Designing a minibinder against a ribbon-helix-helix protein

This site asks a binder to cover nonpolar side chains on the target's helices while accommodating the acidic and basic residues around them. The target was a ribbon-helix-helix domain-containing protein from Alphaproteobacteria, and the binder was a 67-residue minibinder that met it with two helices.

Target sequence: MSNQIKKTIVLSGHNTSIALEKEFWVQLKKITSKGNLKLDDLIQKIDKKDRKGSLASEIRVYILKSIENDRKDTSNKL

Starting binder: SEMIRLLRMLQRARRRDLAQTQRELQQAQQQGQGGQQQQQQQRLRAMIRILREALRLGARMLREEMQ

Predicted complex (target, then binder):
Amino acid sequence: MSNQIKKTIVLSGHNTSIALEKEFWVQLKKITSKGNLKLDDLIQKIDKKDRKGSLASEIRVYILKSIENDRKDTSNKL
Amino acid sequence: SEMIRLLRMLQRARRRDLAQTQRELQQAQQQGQGGQQQQQQQRLRAMIRILREALRLGARMLREEMQ
């Protein structure tokens, strides 16, 4: 069952619509809160000038990498 | 568990993304050899490498979570 949610993000002055499952939006919110970043700024960093694939695909890869980093930090806890 | 569920969702999405990117590469290869077509093909190949590496990483993370 697809529970994709579309959100409009401003990238380089342009409105861009991104559809992701709710759980992925939750992960992006965690990343921005941890890093003191705005969502638009994070997505702008992911959306490089030489975009290699769809923006949604690149965001999903980024979320995986963020989870990998969090697991390393958690494993060092007490 | 929550982490296993999240990782499984990410892996499913990545398999979809990989399949779609592979189809896009096939289509770009059939459209000719213009400079923009070659540049698009190189970008799509790079994304396929990224998605395959991400699939391997996610699979390893899942194995670790399930042990």

All structures and binding changes described here were computed, and none was checked by experiment. Each variant was made from the running best and compared with it, and edits always refer to the binder.

1. Arg16→Asn/Leu57→His/Arg60→Lys was predicted to be strongly deleterious. In the starting design, binder Arg16 formed a salt bridge with target Glu21, and binder Leu57 rested against target Leu64 and Glu68. The variant could not be placed reliably, so the loss of those contacts was only a plausible explanation.

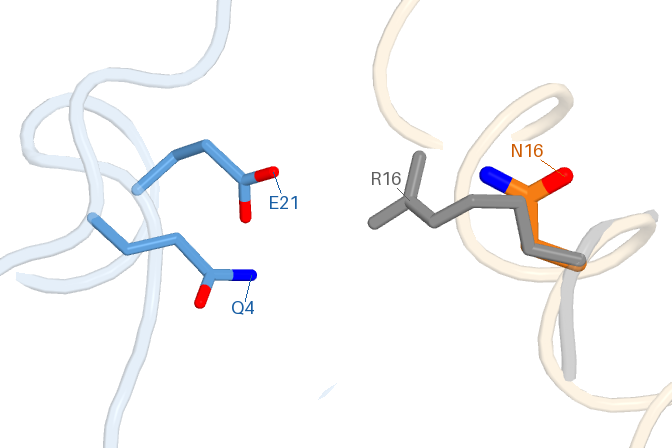
Arg16→Asn overlaid on the earlier pose, with the old side chain gray, the new one orange, and target Gln4 and Glu21 blue. Dashes in these pictures mark polar contacts in a single prediction; the description keeps to bonds found in a majority of the models.

2. Arg14→Leu/Met47→Glu/Glu65→Asp was predicted to be beneficial and became the running best. On helix 1, position 14 switched from target Leu64 to target Arg60, and removing a positive charge near that arginine may have helped. On helix 2, Glu47 kept target Lys52 and Gly53 but traded Ser57 and Glu58 for a hydrogen bond to the target's Ser54 backbone. Binder Asp65 preserved the salt bridge to target Arg71. No single edit could be credited.

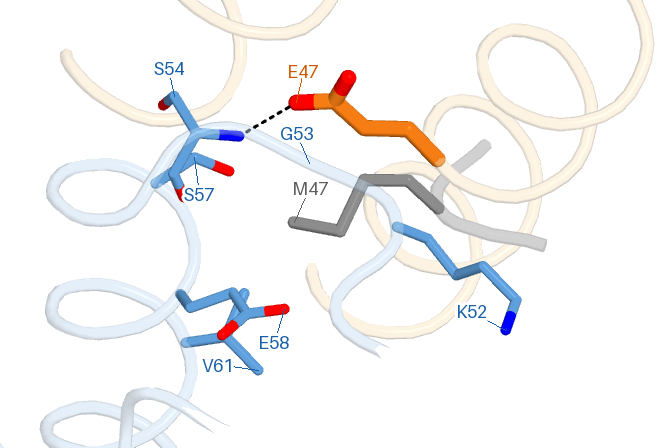
Met47→Glu beside target Lys52, Gly53, Ser54, Ser57 and Glu58.

3. For Leu51→Ile/Arg60→Val/Met61→Arg, the prediction was neutral, leaving the running best unchanged. Binder Arg61 took over the salt bridge to target Glu68 from binder Arg60, but gave up methionine's contacts with target Leu64 and Ile67 and approached the like-charged target Arg71. Binder Ile51 made no lasting contact. The lost packing carried surprisingly little net cost.

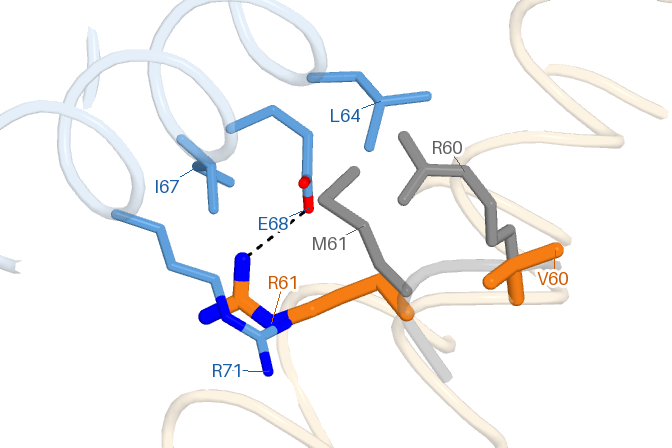
Met61→Arg and Arg60→Val with target Leu64, Ile67, Glu68 and Arg71.

4. Met3→Lys was also predicted to be neutral. The methionine, near the start of helix 1, had leaned on target Ile67, whereas the lysine only grazed target Arg71. The salt bridge from binder Arg5 to target Glu23 disappeared too, suggesting that neither contact was essential.

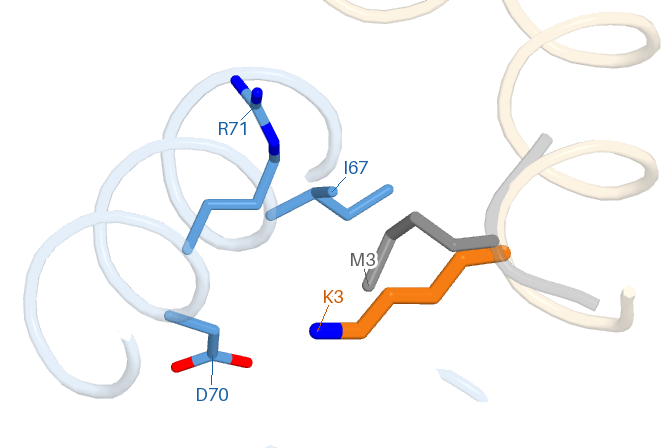
Met3→Lys near target Ile67, Asp70 and Arg71.

5. Arg5→Phe/Ala13→Gln/Ala54→Gly came out as strongly deleterious in the prediction. Binder Phe5 touched target Glu23 but could not pair with its charge, position 13 left target Phe24 for target Arg60, and position 54 largely lost target Val61. The bridge from binder Arg16 to target Glu21 also broke. Crowding by glutamine or loosening of helix 2 by glycine could have contributed.

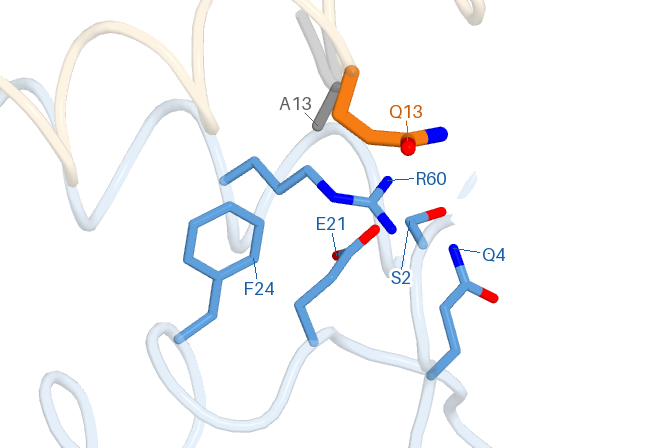
Ala13→Gln among target Glu21, Phe24 and Arg60.

6. The predicted effect of Leu7→Val/Met9→Arg/Ile50→Gln was neutral. Binder Val7 reached target Leu64 as well as Ile67. Binder Arg9 still lay against target Phe24 and replaced binder Arg5 as the partner of target Glu23, while position 50 exchanged contact with target Lys52 for a hydrogen bond to target Glu58. Gains and losses apparently balanced.

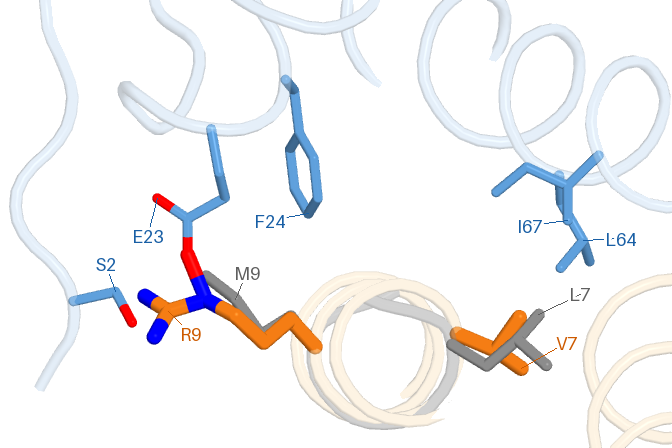
Met9→Arg and Leu7→Val with target Glu23, Phe24, Leu64 and Ile67.

7. Leu6→Phe/Leu51→Tyr/Met61→Ile was predicted to be deleterious. Binder Phe6 added contacts with target Glu23 and Ile63, and binder Tyr51 hydrogen-bonded to target Ser57. However, position 61 lost target Leu64 and Ile67, binder Leu10 lost target Ile63, and binder Leu14 lost target Arg60. The larger rings may have made their contacts at the expense of neighbouring packing.

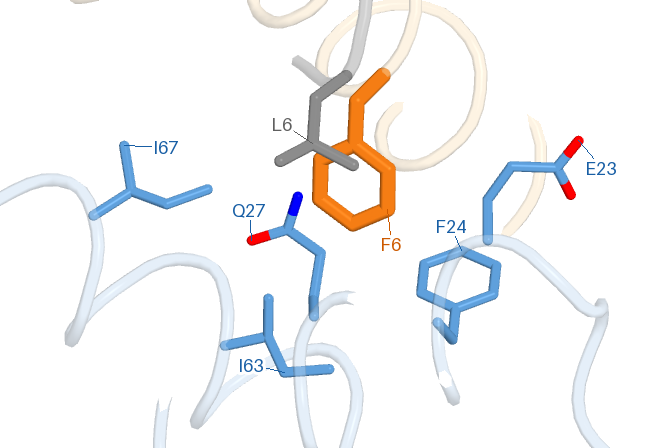
Leu6→Phe beside target Glu23, Phe24, Gln27, Ile63 and Ile67.

8. Leu10→Met gave a neutral prediction. In the middle of the nonpolar patch, methionine retained target Phe24, Ile63 and Leu64 and exchanged target Arg60 for Ile67. Binder Leu6 meanwhile lost target Phe24 and Ile67, so the flexible side chain seemed to redistribute packing without improving it.

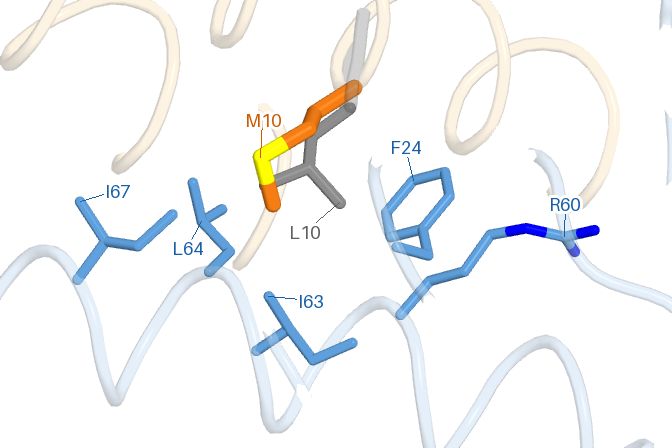
Leu10→Met among target Phe24, Arg60, Ile63, Leu64 and Ile67.

9. Leu57→Glu was predicted to be neutral. The glutamate still touched target Leu64, although its charge now sat close to target Glu68. Its methylene groups may have stood in for leucine while solvent softened the repulsion.

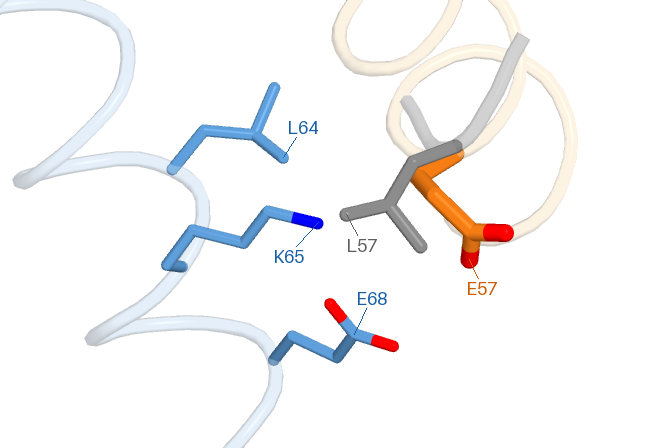
Leu57→Glu near target Leu64, Lys65 and Glu68.

10. With Leu6→Thr/Met9→Lys/Gly58→Gln, the predicted effect was strongly deleterious. Binder positions 6 and 9 both let go of target Phe24, position 6 also lost target Ile67, and binder Leu10 lost target Ile63. Binder Lys9 gained a salt bridge to target Glu23, and binder Gln58 settled against target Leu64. Uncovering the aromatic ring was a plausible cause, though the edits were not separated.

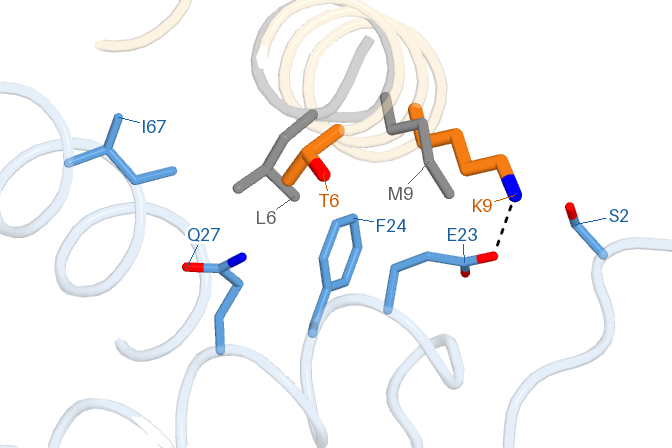
Leu6→Thr and Met9→Lys with target Glu23, Phe24, Gln27 and Ile67.

11. The charge reversal Asp17→Lys was predicted to be neutral. Aspartate had touched target Ser57 and paired with target Arg60, whereas lysine met target Gln4 and sat near that arginine's like charge. The binder shifted, bringing its Leu14 onto target Phe24 and its Ala13 onto target Glu21, which may have offset the lost salt bridge.

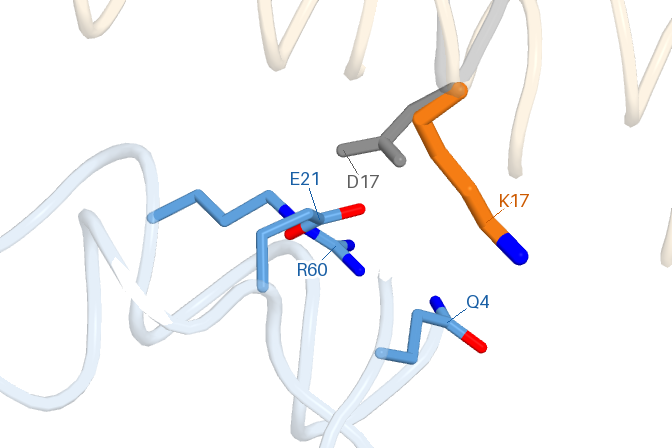
Asp17→Lys near target Gln4, Glu21 and Arg60, with the old binder overlaid on the new pose.

12. Leu6→Met likewise had a neutral predicted effect. Methionine kept target Phe24 and Gln27 and swapped target Ile67 for Glu23. A nonpolar side chain of similar size appeared to do much the same job.

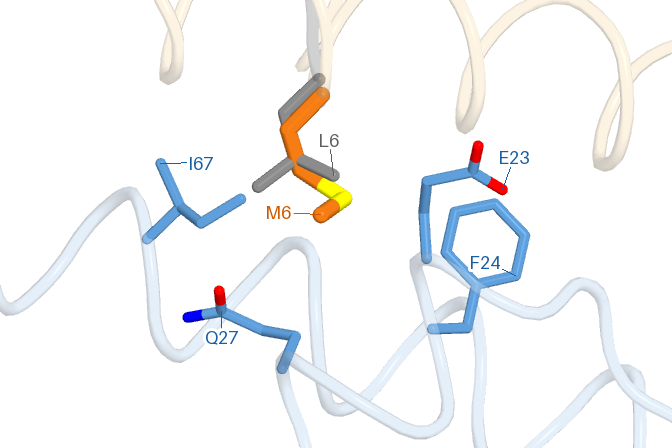
Leu6→Met beside target Glu23, Phe24, Gln27 and Ile67.

13. Leu6→Thr/Arg43→Gln/Ala54→Ser was predicted to be neutral. Binder Thr6 lost target Phe24 but this time held both Gln27 and Ile67, while binder Gln43 and Ser54 only brushed the target. Threonine alone therefore seemed insufficient to explain variant 10, where binder Met9 and Gly58 had also changed.

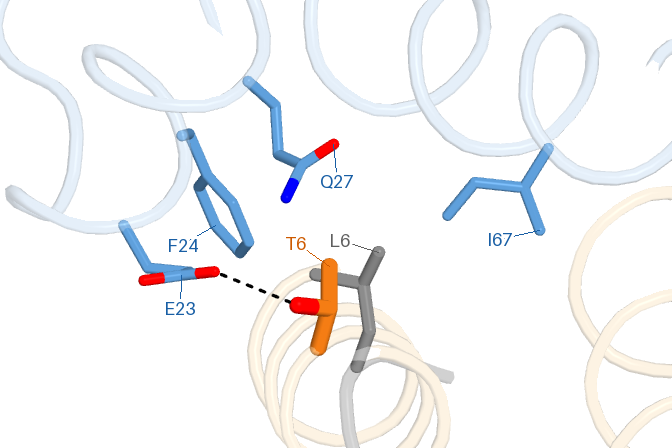
Leu6→Thr with target Glu23, Phe24, Gln27 and Ile67.

14. Glu47→Phe was predicted to be beneficial and was carried forward into the running best. The ring gave up the hydrogen bond to the target's Ser54 backbone but lay across target Lys52, Gly53, Ser57 and Glu58, where a loop meets a helix. Binder Asp17 regained a hydrogen bond to target Ser57, and binder Leu14 reached target Val61. Broad coverage apparently suited this spot better than one polar bond, and removing a negative charge near target Glu58 may also have helped.

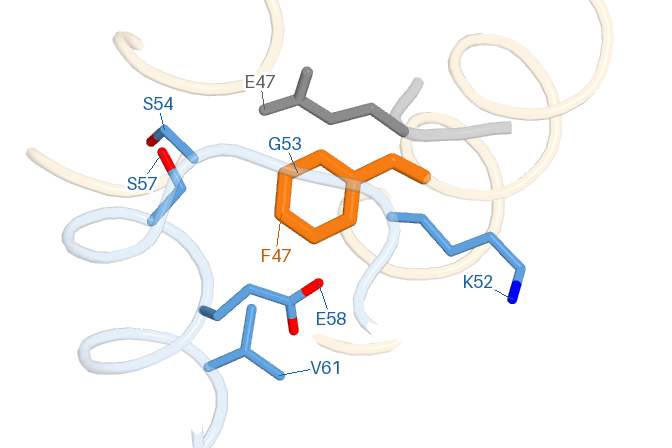
Glu47→Phe beside target Lys52, Gly53, Ser54, Ser57 and Glu58.

15. Against the new running best, Leu14→Val was predicted to be neutral. Leucine had rested on target Arg60 and Val61, while the shorter valine only skimmed target Arg60 and Leu64. Close packing at this position seemed dispensable.

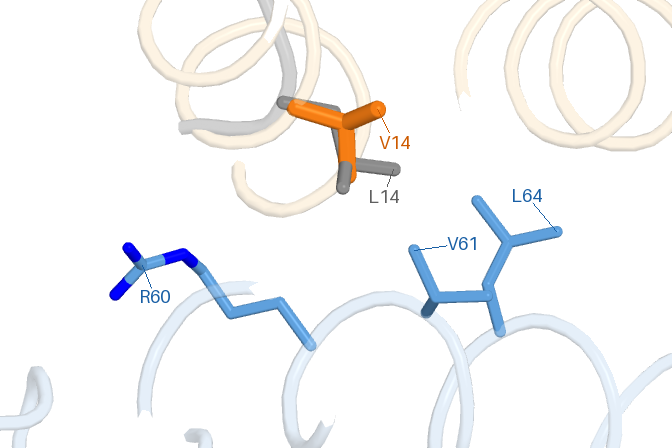
Leu14→Val near target Arg60, Val61 and Leu64.

16. For Leu14→Trp, the prediction was strongly deleterious. No reliable bound arrangement emerged, so the new contacts were unknown. The broad, rigid indole probably could not fit where leucine had met target Arg60 and Val61.

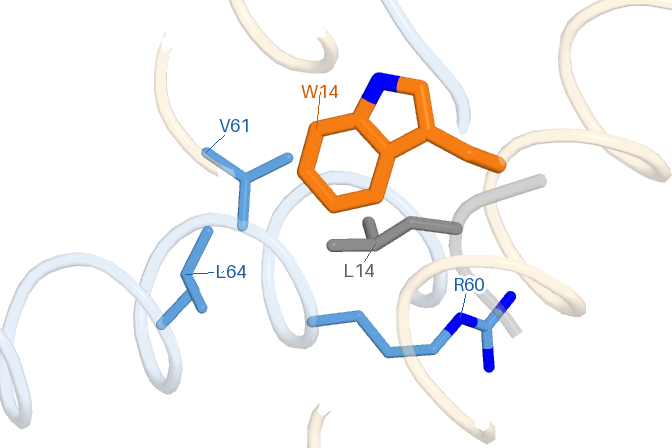
Leu14→Trp overlaid on the earlier pose, with target Arg60, Val61 and Leu64.

17. Leu14→Gln/Gln39→Arg/Asp65→Glu was predicted to be neutral and was not kept. Binder Gln14 made only glancing contact with target Arg60, Val61 and Leu64, and position 39 had no lasting contact before or after. Binder Glu65 kept the salt bridge to target Arg71, suggesting that either acid could serve there.

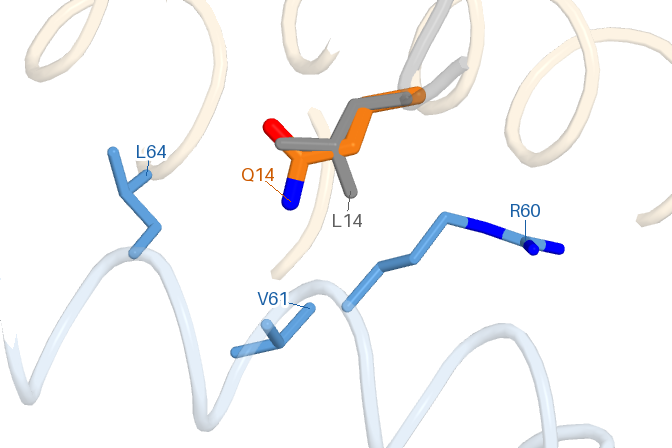
Leu14→Gln near target Arg60, Val61 and Leu64.

The best design overall was variant 14, which differed from the start by Arg14→Leu/Met47→Phe/Glu65→Asp. Together, these edits were predicted to be strongly beneficial.

Final binder: SEMIRLLRMLQRALRRDLAQTQRELQQAQQQGQGGQQQQQQQRLRAFIRILREALRLGARMLREDMQ

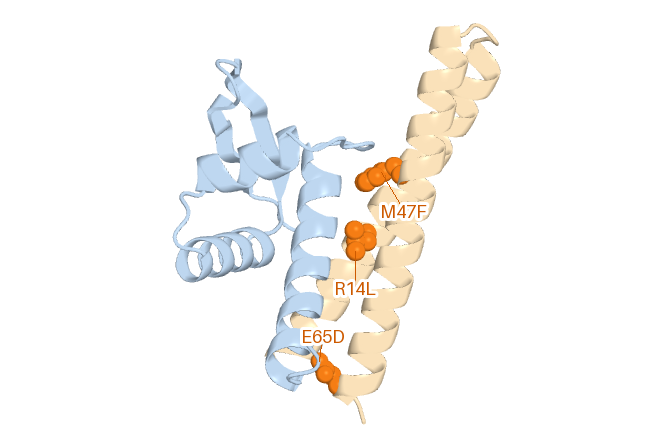
The final complex, with the target pale blue, the binder pale orange and the side chains that differ from the start shown as orange spheres.

The predictions favored a nonpolar face on binder helix 1, with Leu6, Met9, Leu10 and Ala13 around target Phe24 and the two leucines extending to target Ile63, Leu64 and Ile67. Methionine served at binder position 6 or 10. On helix 2, the clearest preference was for phenylalanine over glutamate at position 47, against the target's loop and the adjoining helix. Binder position 14 accepted leucine, valine or glutamine.

Around this core, binder Arg16 paired with target Glu21, binder Asp17 with target Arg60, and binder Glu64 and Asp65 with target Arg71, although single charge changes at binder positions 3, 17 and 57 were neutral. The predictions argued against tryptophan at position 14. Less certainly, because the edits came in groups, they also disfavored withdrawing positions 6 and 9 from target Phe24 together, enlarging binder Ala13, or losing the salt bridge made by binder Arg16.